# Fitting a nanobody to Protein Syd

This site on Protein Syd from Psychromonas ingrahamii poses a mixed chemical problem. Leucines, methionines and other nonpolar side chains lie among charged groups, mostly acidic, so a binder must cover greasy surface without burying charges that have no partner. All structures and outcomes here are computed, and none has been measured.

Target: MNHTTQTQLFDFFERFKAHWQTQKKSLPQAIFEPQWISPCQIGEVENQLIFWSPIKREPALDMSNIEQALDIKLHPSIVDFFCSAYSAGLPAVYQDHPIELIQAWNDEDFNLLQENMLAHFMMQKRLKQPASMFIASCSDEMQIVSVLNATGEVQLETLGKGQEAILAENLADFLATLTPVIIE

Starting nanobody: EVQLVESGGGVVQPGRSLRLSCAASGFSLIFFNMHWVRQAPGKGLEWIGNILNEGITNYNPSLKSLVTISRDDSTNTLYLQMNSLRAEDTAIYYCARSPLVKLRPPSLDDLSSWGKGTLVTVSS

Co-folded model of the target and the binder:
């Protein structure tokens, strides 16, 4: 069990909310989509926006269906990162580089995320690349931040080319270094 | 330069089938999630569905029985098959891409590149 990843994820959620409170005097806001409801939503829709907060998932979800389908064991930090909460995507900066942490907004989003994970692992197998799992998007659409499944290291990789850099020894350390941002 | 070019639109009679194509250049389809979206006259954008790497598809539930999305990675081409066309299927049809790590119906904000669209008119 990697409670350090879960602890640092929820610490980042608190830093993200604190940043919103400092800059906007409110909880985070998202565009309201009537077909895309989340446990994270708080209050009423105003001007097509709704306030939200990350919500801890109790009990936590798992990804055993992905593990069975691919005959792999996911690194515990990947599971903790995606299965511990509901949240919107979280804009952040890593050492001056903008990223957006990927989270599941609702149960349907979590199911779609798992389909995307399956497709990603299948592509990596076909291209004979090491198994890794995306955790954040980058400004360059050909780049992702991912966790190496075998080691738990956090890397920057270019799709189709592979690892560009190791960013952190583990996901908990990576999350601890992120600075939250608000996208206007 | 990233380009998406839709083709295959035109005037069709109700009840017929039509296949639209989207030719992609400047990138490989295997590194993106590909989408079809339409806009009927006077209406907002409506997400039709997507196709992920390895052929996994998701559809707008209201359209699921009427459409099929496929792709041919060797020609870098995306397809939309539409069956049993109705007057309400009259729209401009767009293909679009999203980053590999972003998958979300019905949020169109994640679509990073769009074609210019192809008009389908269903008229008797």
């Amino acid at each position: 069990m990697n409670h350090t990843t879960q602890t640092q994820l929820f610490d980042f959620f608190e830093r993200f909310k604190a940043h919103w409170q400092t800059q906007k005097k409110s909880l985070p806001q998202a565009i309201f989509e009537p077909q895309w409801i989340s446990p994270c939503q708080i209050g009423e829709v105003e001007n097509q926006l709704i306030f939200w907060s990350p919500i801890k998932r109790e009990p936590a979800l798992d990804m055993s269906n992905i593990e069975q389908a691919l005959d792999i064991k996911l690194h515990p930090s990947i599971v903790d990162f995606f299965c511990s909460a509901y949240s919107a995507g979280l804009p952040a900066v890593y050492q001056d580089h903008p990223i957006e942490l990927i989270q599941a907004w609702n149960d349907e989003d979590f199911n779609l995320l798992q389909e995307n994970m399956l497709a990603h692992f299948m592509m990596q197998k076909r291209l004979k690349q090491p198994a890794s799992m995306f955790i954040a998007s980058c400004s360059d659409e050909m780049q992702i931040v991912s966790v190496l499944n075998a080691t738990g290291e956090v890397q920057l990789e270019t799709l189709g080319k592979g690892q560009e850099a190791i960013l952190a020894e583990n996901l908990a350390d990576f999350l601890a270094t992120l600075t939250p941002v608000i996208i206007e | 330069e990233v380009q998406l070019v839709e083709s295959g639109g035109g005037v069709v009679q109700p009840g017929r089938s039509l296949r639209l194509s989207c030719a992609a250049s400047g990138f490989s389809l295997i590194f993106f999630n590909m989408h079809w979206v339409r806009q009927a006259p006077g209406k907002g954008l409506e997400w039709i569905g997507n196709i992920l790497n390895e052929g996994i598809t998701n559809y707008n539930p209201s359209l699921k029985s009427l459409v099929t999305i496929s792709r041919d990675d060797s020609t870098n081409t995306l397809y939309l098959q539409m069956n049993s066309l109705r007057a309400e299927d009259t729209a401009i049809y767009y293909c679009a891409r999203s980053p590999l790590v972003k998958l979300r119906p019905p949020s169109l904000d994640d679509l990073s590149s769009w074609g210019k669209g192809t008009l389908v008119t269903v008229s008797s």

Numbering is sequential along each chain and follows no antibody scheme. Each mutation is made in the binder and judged against the best design so far.

## Trial 1: Pro99His

Pro99 in CDR3 rests against target Glu141. What does histidine do here?

Result: Predicted affinity decreases, and proline stays. His99 still touches Glu141 and adds a hydrogen bond to its backbone, so the cost may lie in losing proline's constraint on the loop.

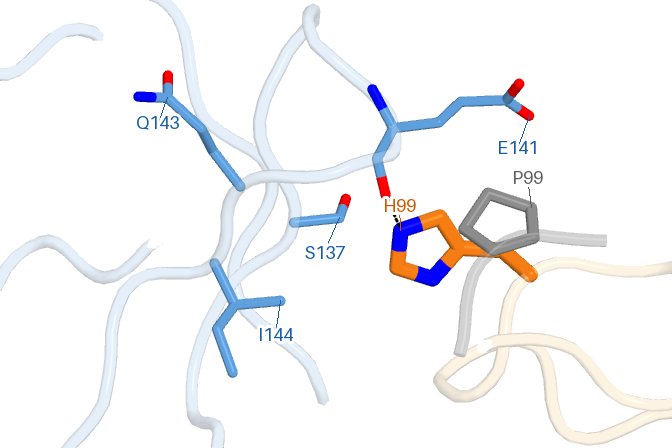
Pro99His near target Glu141, with the old side chain gray, the new one orange and target residues blue. The close-ups each come from a single predicted structure, whose polar contacts are dashed; the text follows the consensus of the predictions, so the two can differ.

## Trial 2: Glu54Met

Glu54 in CDR2 touches target Met122 and Met123 and forms a salt bridge with Arg126. How does uncharged methionine compare?

Result: The prediction is about level, so glutamate remains. Met54 lies against target Leu118, Ala119 and Met122, and this nonpolar contact may offset the lost salt bridge.

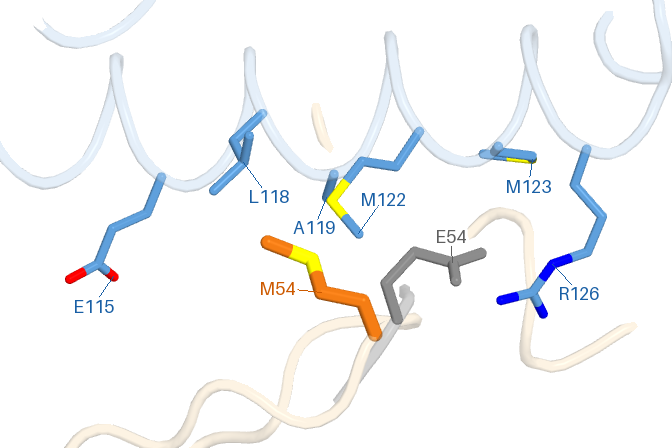
Glu54Met with target Leu118, Ala119, Met122 and Arg126.

## Trial 3: Ser112Lys

The binder's Ser112, in CDR3, hydrogen-bonds to target Glu141. What follows from a positive charge here?

Result: Predicted binding hardly changes, and serine is retained. Lys112 finds no lasting partner on the target, which suggests that the serine's hydrogen bond is dispensable.

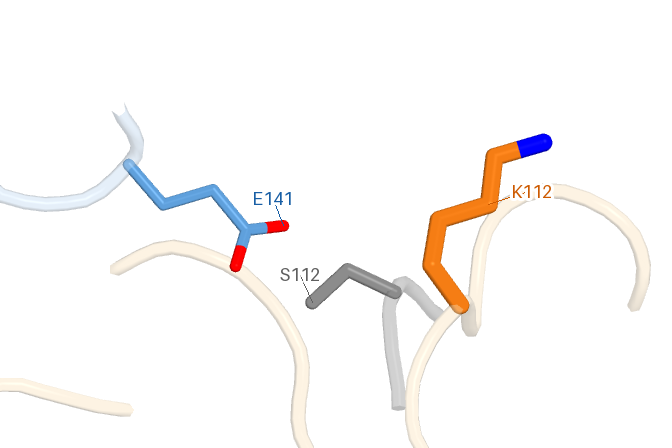
Ser112Lys beside target Glu141.

## Trial 4: Glu54Tyr

Glu54 still pairs with target Arg126, alongside Met122 and Met123. How does an aromatic ring fare?

Result: Tyrosine is probably disfavored by the calculation and is dropped. It touches all three residues and hydrogen-bonds to the methionines' backbone, but binder Asn53 and Ile56 lose contacts with that helix. The ring may displace its neighbors.

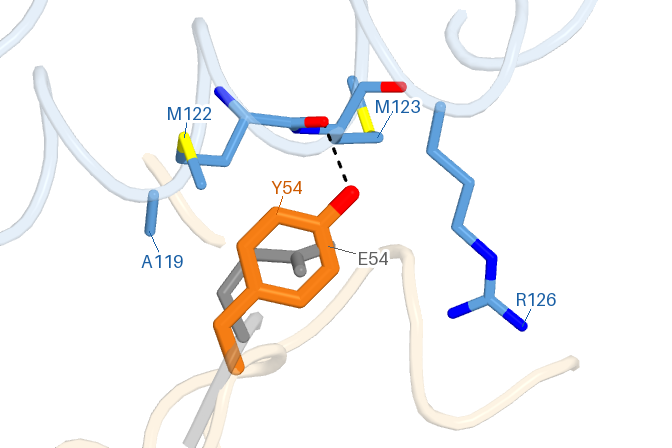
Glu54Tyr with target Met122, Met123 and Arg126.

## Trial 5: Arg104Ile

Arg104 in CDR3 only grazes target Glu33, Trp36 and Asp109. Does a switch to isoleucine matter?

Result: The two designs score about alike, and arginine stays. Ile104 has no steady contact with the target, and the arginine apparently offers little to lose in this design.

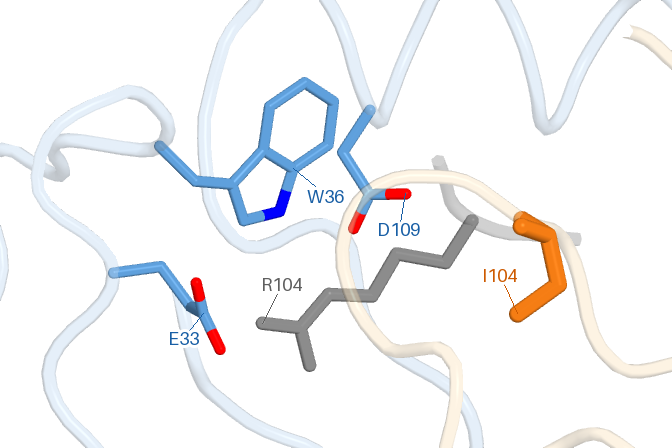
Arg104Ile with target Glu33, Trp36 and Asp109.

## Trial 6: Ser112Asp

What happens when aspartate replaces binder Ser112, the hydrogen-bond partner of target Glu141?

Result: The mutation is expected to hurt binding and is discarded. Asp112 puts a negative charge close to Glu141. Since lysine gives up the same hydrogen bond at no clear cost, repulsion is the likely cause.

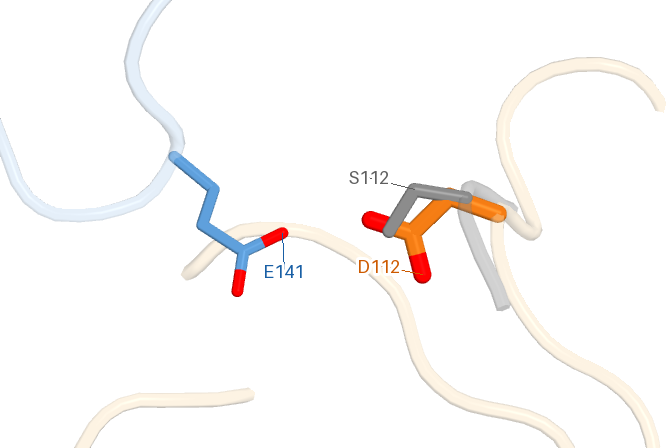
Ser112Asp beside target Glu141.

## Trial 7: Phe32Asn

Phe32 in CDR1 leans on target Glu141 and Met142. What is the effect of a smaller, polar side chain?

Result: Predicted affinity holds roughly steady, and phenylalanine remains. Asn32 merely brushes Met142. Either the ring contributes little, or changes elsewhere compensate, such as a new salt bridge from binder Arg104 to target Asp109.

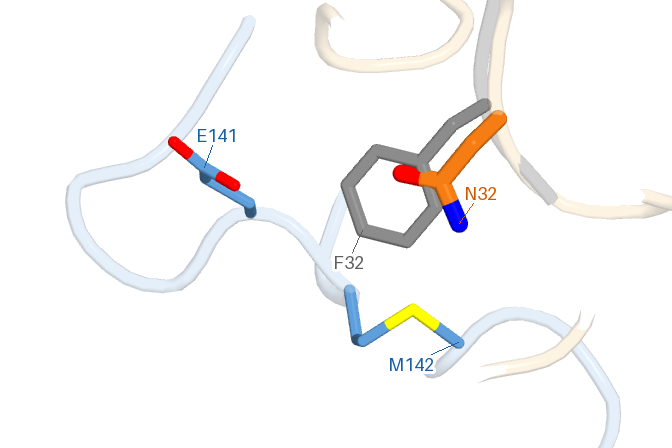
Phe32Asn with target Glu141 and Met142.

## Trial 8: Glu54Gly

Glu54 reaches target Met122, Met123 and Arg126. What if glycine removes its side chain altogether?

Result: The calculation has no real preference, so glutamate stays. Gly54 makes a backbone-to-backbone hydrogen bond with target Ala119. As with methionine, the salt bridge appears replaceable.

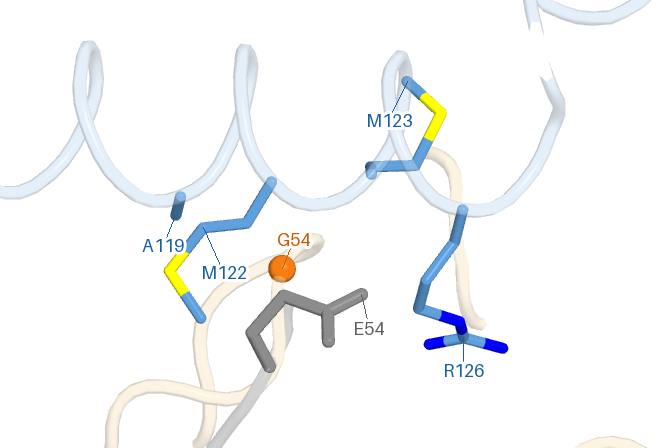
Glu54Gly with target Ala119, Met122, Met123 and Arg126.

## Trial 9: Asn53Pro

Asn53 in CDR2 sits against Ala119 and Met123 on a target helix. How does proline compare?

Result: Predicted affinity increases, and Asn53Pro is carried forward. Pro53 touches Ala119 but not Met123, so its contacts do not explain the gain. Proline may hold CDR2 in a suitable shape, or spare a polar amide from burial against nonpolar surface.

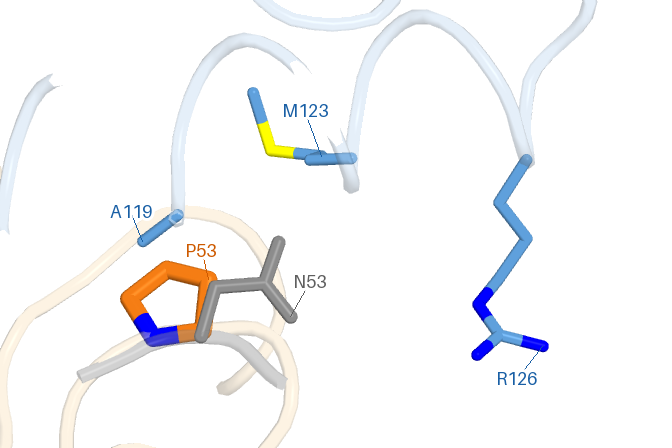
Asn53Pro with target Ala119 and Met123.

## Trial 10: Val101Tyr

Val101 in CDR3 nestles against target Ile102, Phe134 and Ser137. What does the much larger tyrosine do?

Result: Modelled binding is essentially unchanged, and valine is kept. Tyr101 meets the same residues and also target Ile144, while binder Pro53 loses touch with target Ala119. The patch seems to accept extra bulk without rewarding it.

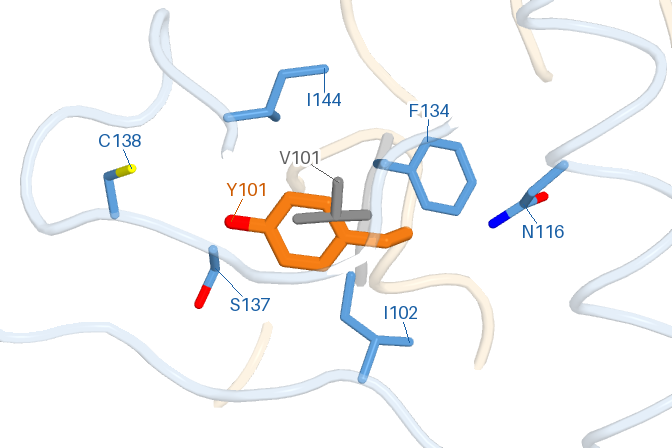
Val101Tyr with target Ile102, Phe134, Ser137 and Ile144.

## Trial 11: Leu103Thr

In the best design so far, Leu103 of CDR3 contacts target Asp109, Leu113 and Asn116. How does threonine fare among them?

Result: It is slightly favored by the calculation and joins Pro53 in the design. Thr103 hydrogen-bonds to Asp109 while still touching Leu113. Having both a hydroxyl and a methyl group probably suits this partly polar surface.

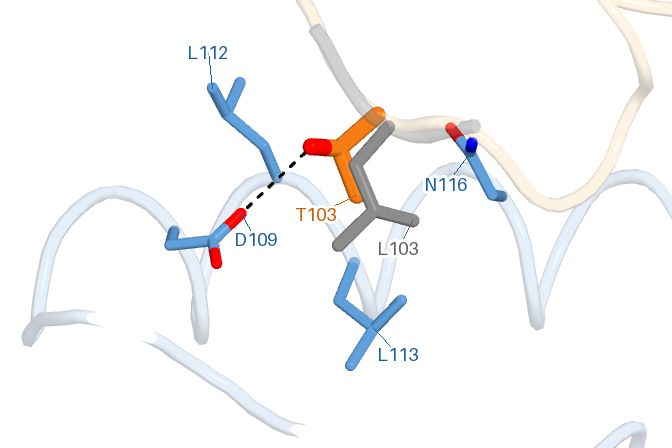
Leu103Thr with target Asp109, Leu113 and Asn116.

## Trial 12: Leu100Ile

The binder's Leu100, in CDR3, lies against target His120 and Leu159, and its backbone hydrogen-bonds to target Asn116. Does moving the side chain's branch point matter?

Result: There is little predicted difference, and leucine stays. Ile100 keeps the backbone bond but loses the His120 and Leu159 contacts, suggesting that they add little.

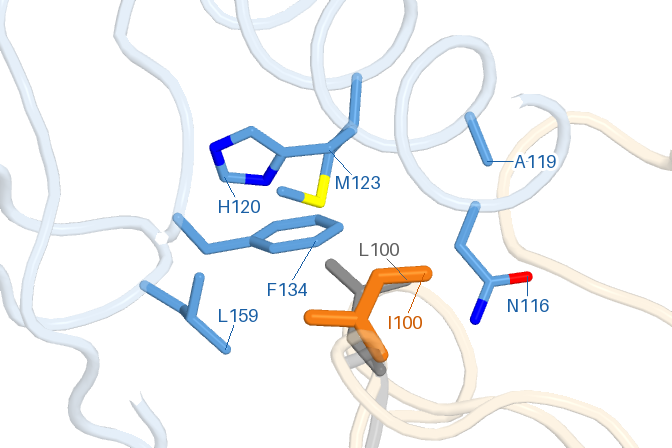
Leu100Ile with target Asn116, His120 and Leu159.

## Trial 13: Asn58Arg

Asn58 in CDR2 hydrogen-bonds to target Glu115. What comes of a longer, positively charged side chain?

Result: Arginine is predicted to boost binding slightly and is adopted. Arg58 forms a salt bridge with Glu115, lies along target Leu112, and hydrogen-bonds to that leucine's backbone and to target Asn116. Its reach and charge probably account for the gain, though a new salt bridge from binder Arg104 to target Glu33 may contribute.

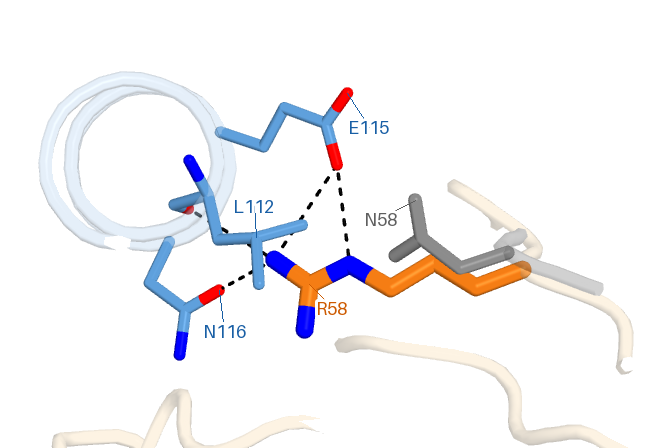
Asn58Arg with target Leu112, Glu115 and Asn116.

## Trial 14: Val101Tyr

With Thr103 and Arg58 now in the binder, Val101 still touches target Ile102, Phe134 and Ser137. How does tyrosine behave in this setting?

Result: It again scores about level with the best design so far, and valine remains. Tyr101 adds target Ile144, but binder Phe31, Leu52 and Pro53 lose contacts, which may cancel any benefit.

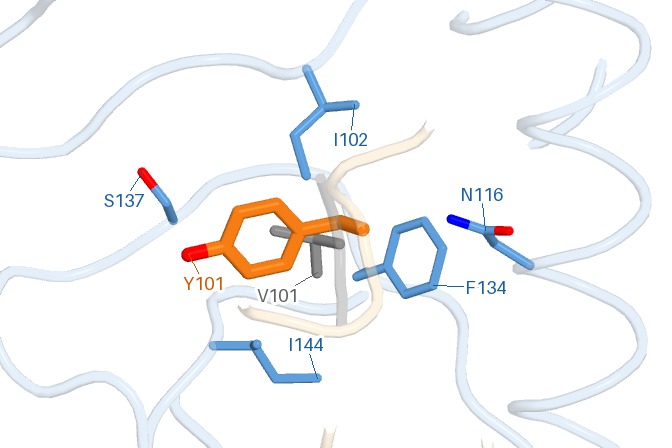
Val101Tyr among target Ile102, Asn116, Phe134, Ser137 and Ile144.

## The design with Asn53Pro, Asn58Arg and Leu103Thr

The best design overall carries these three mutations, and in the calculation it scores far above the starting nanobody.

Final sequence: EVQLVESGGGVVQPGRSLRLSCAASGFSLIFFNMHWVRQAPGKGLEWIGNILPEGITRYNPSLKSLVTISRDDSTNTLYLQMNSLRAEDTAIYYCARSPLVKTRPPSLDDLSSWGKGTLVTVSS

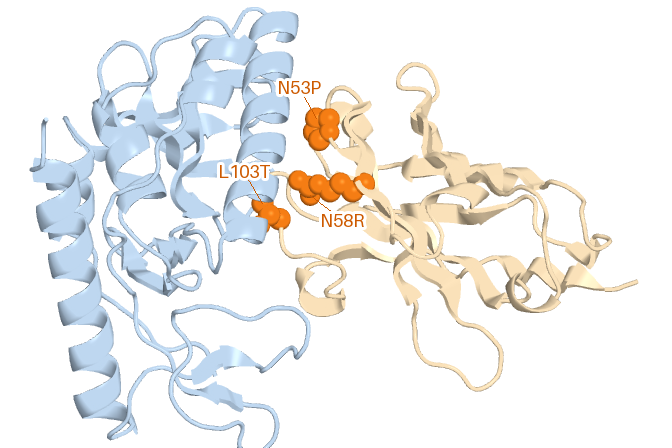
The final complex, with the target pale blue, the binder pale orange and the side chains that differ from the start as orange spheres.

## What this target wants from a binder

In the modelled interface, CDR2 follows the target's helical surface from Leu112 to Arg126, with binder Leu52 and Ile56 providing nonpolar cover. Binder Phe31 lies against target Met123, Met142 and Leu159, while binder Arg97 and Lys102 pair with target Glu141 and Glu100, respectively. No trial alters these binder residues, so their importance is inferred from contacts alone.

The predictions most clearly favor proline at binder position 53. They give smaller rewards for a long, positive side chain at 58, facing target Glu115, and a small hydroxyl-bearing one at 103, facing target Asp109. Valine suffices at 101, where tyrosine adds contact without a computed gain. Leucine and isoleucine serve about equally at 100, as do glutamate, methionine and glycine at 54.

The predictions argue against a negative charge at binder position 112, histidine in place of Pro99, and probably tyrosine at 54. The last two both add hydrogen bonds to the target, so a new contact has to be weighed against what it may cost the surrounding loop.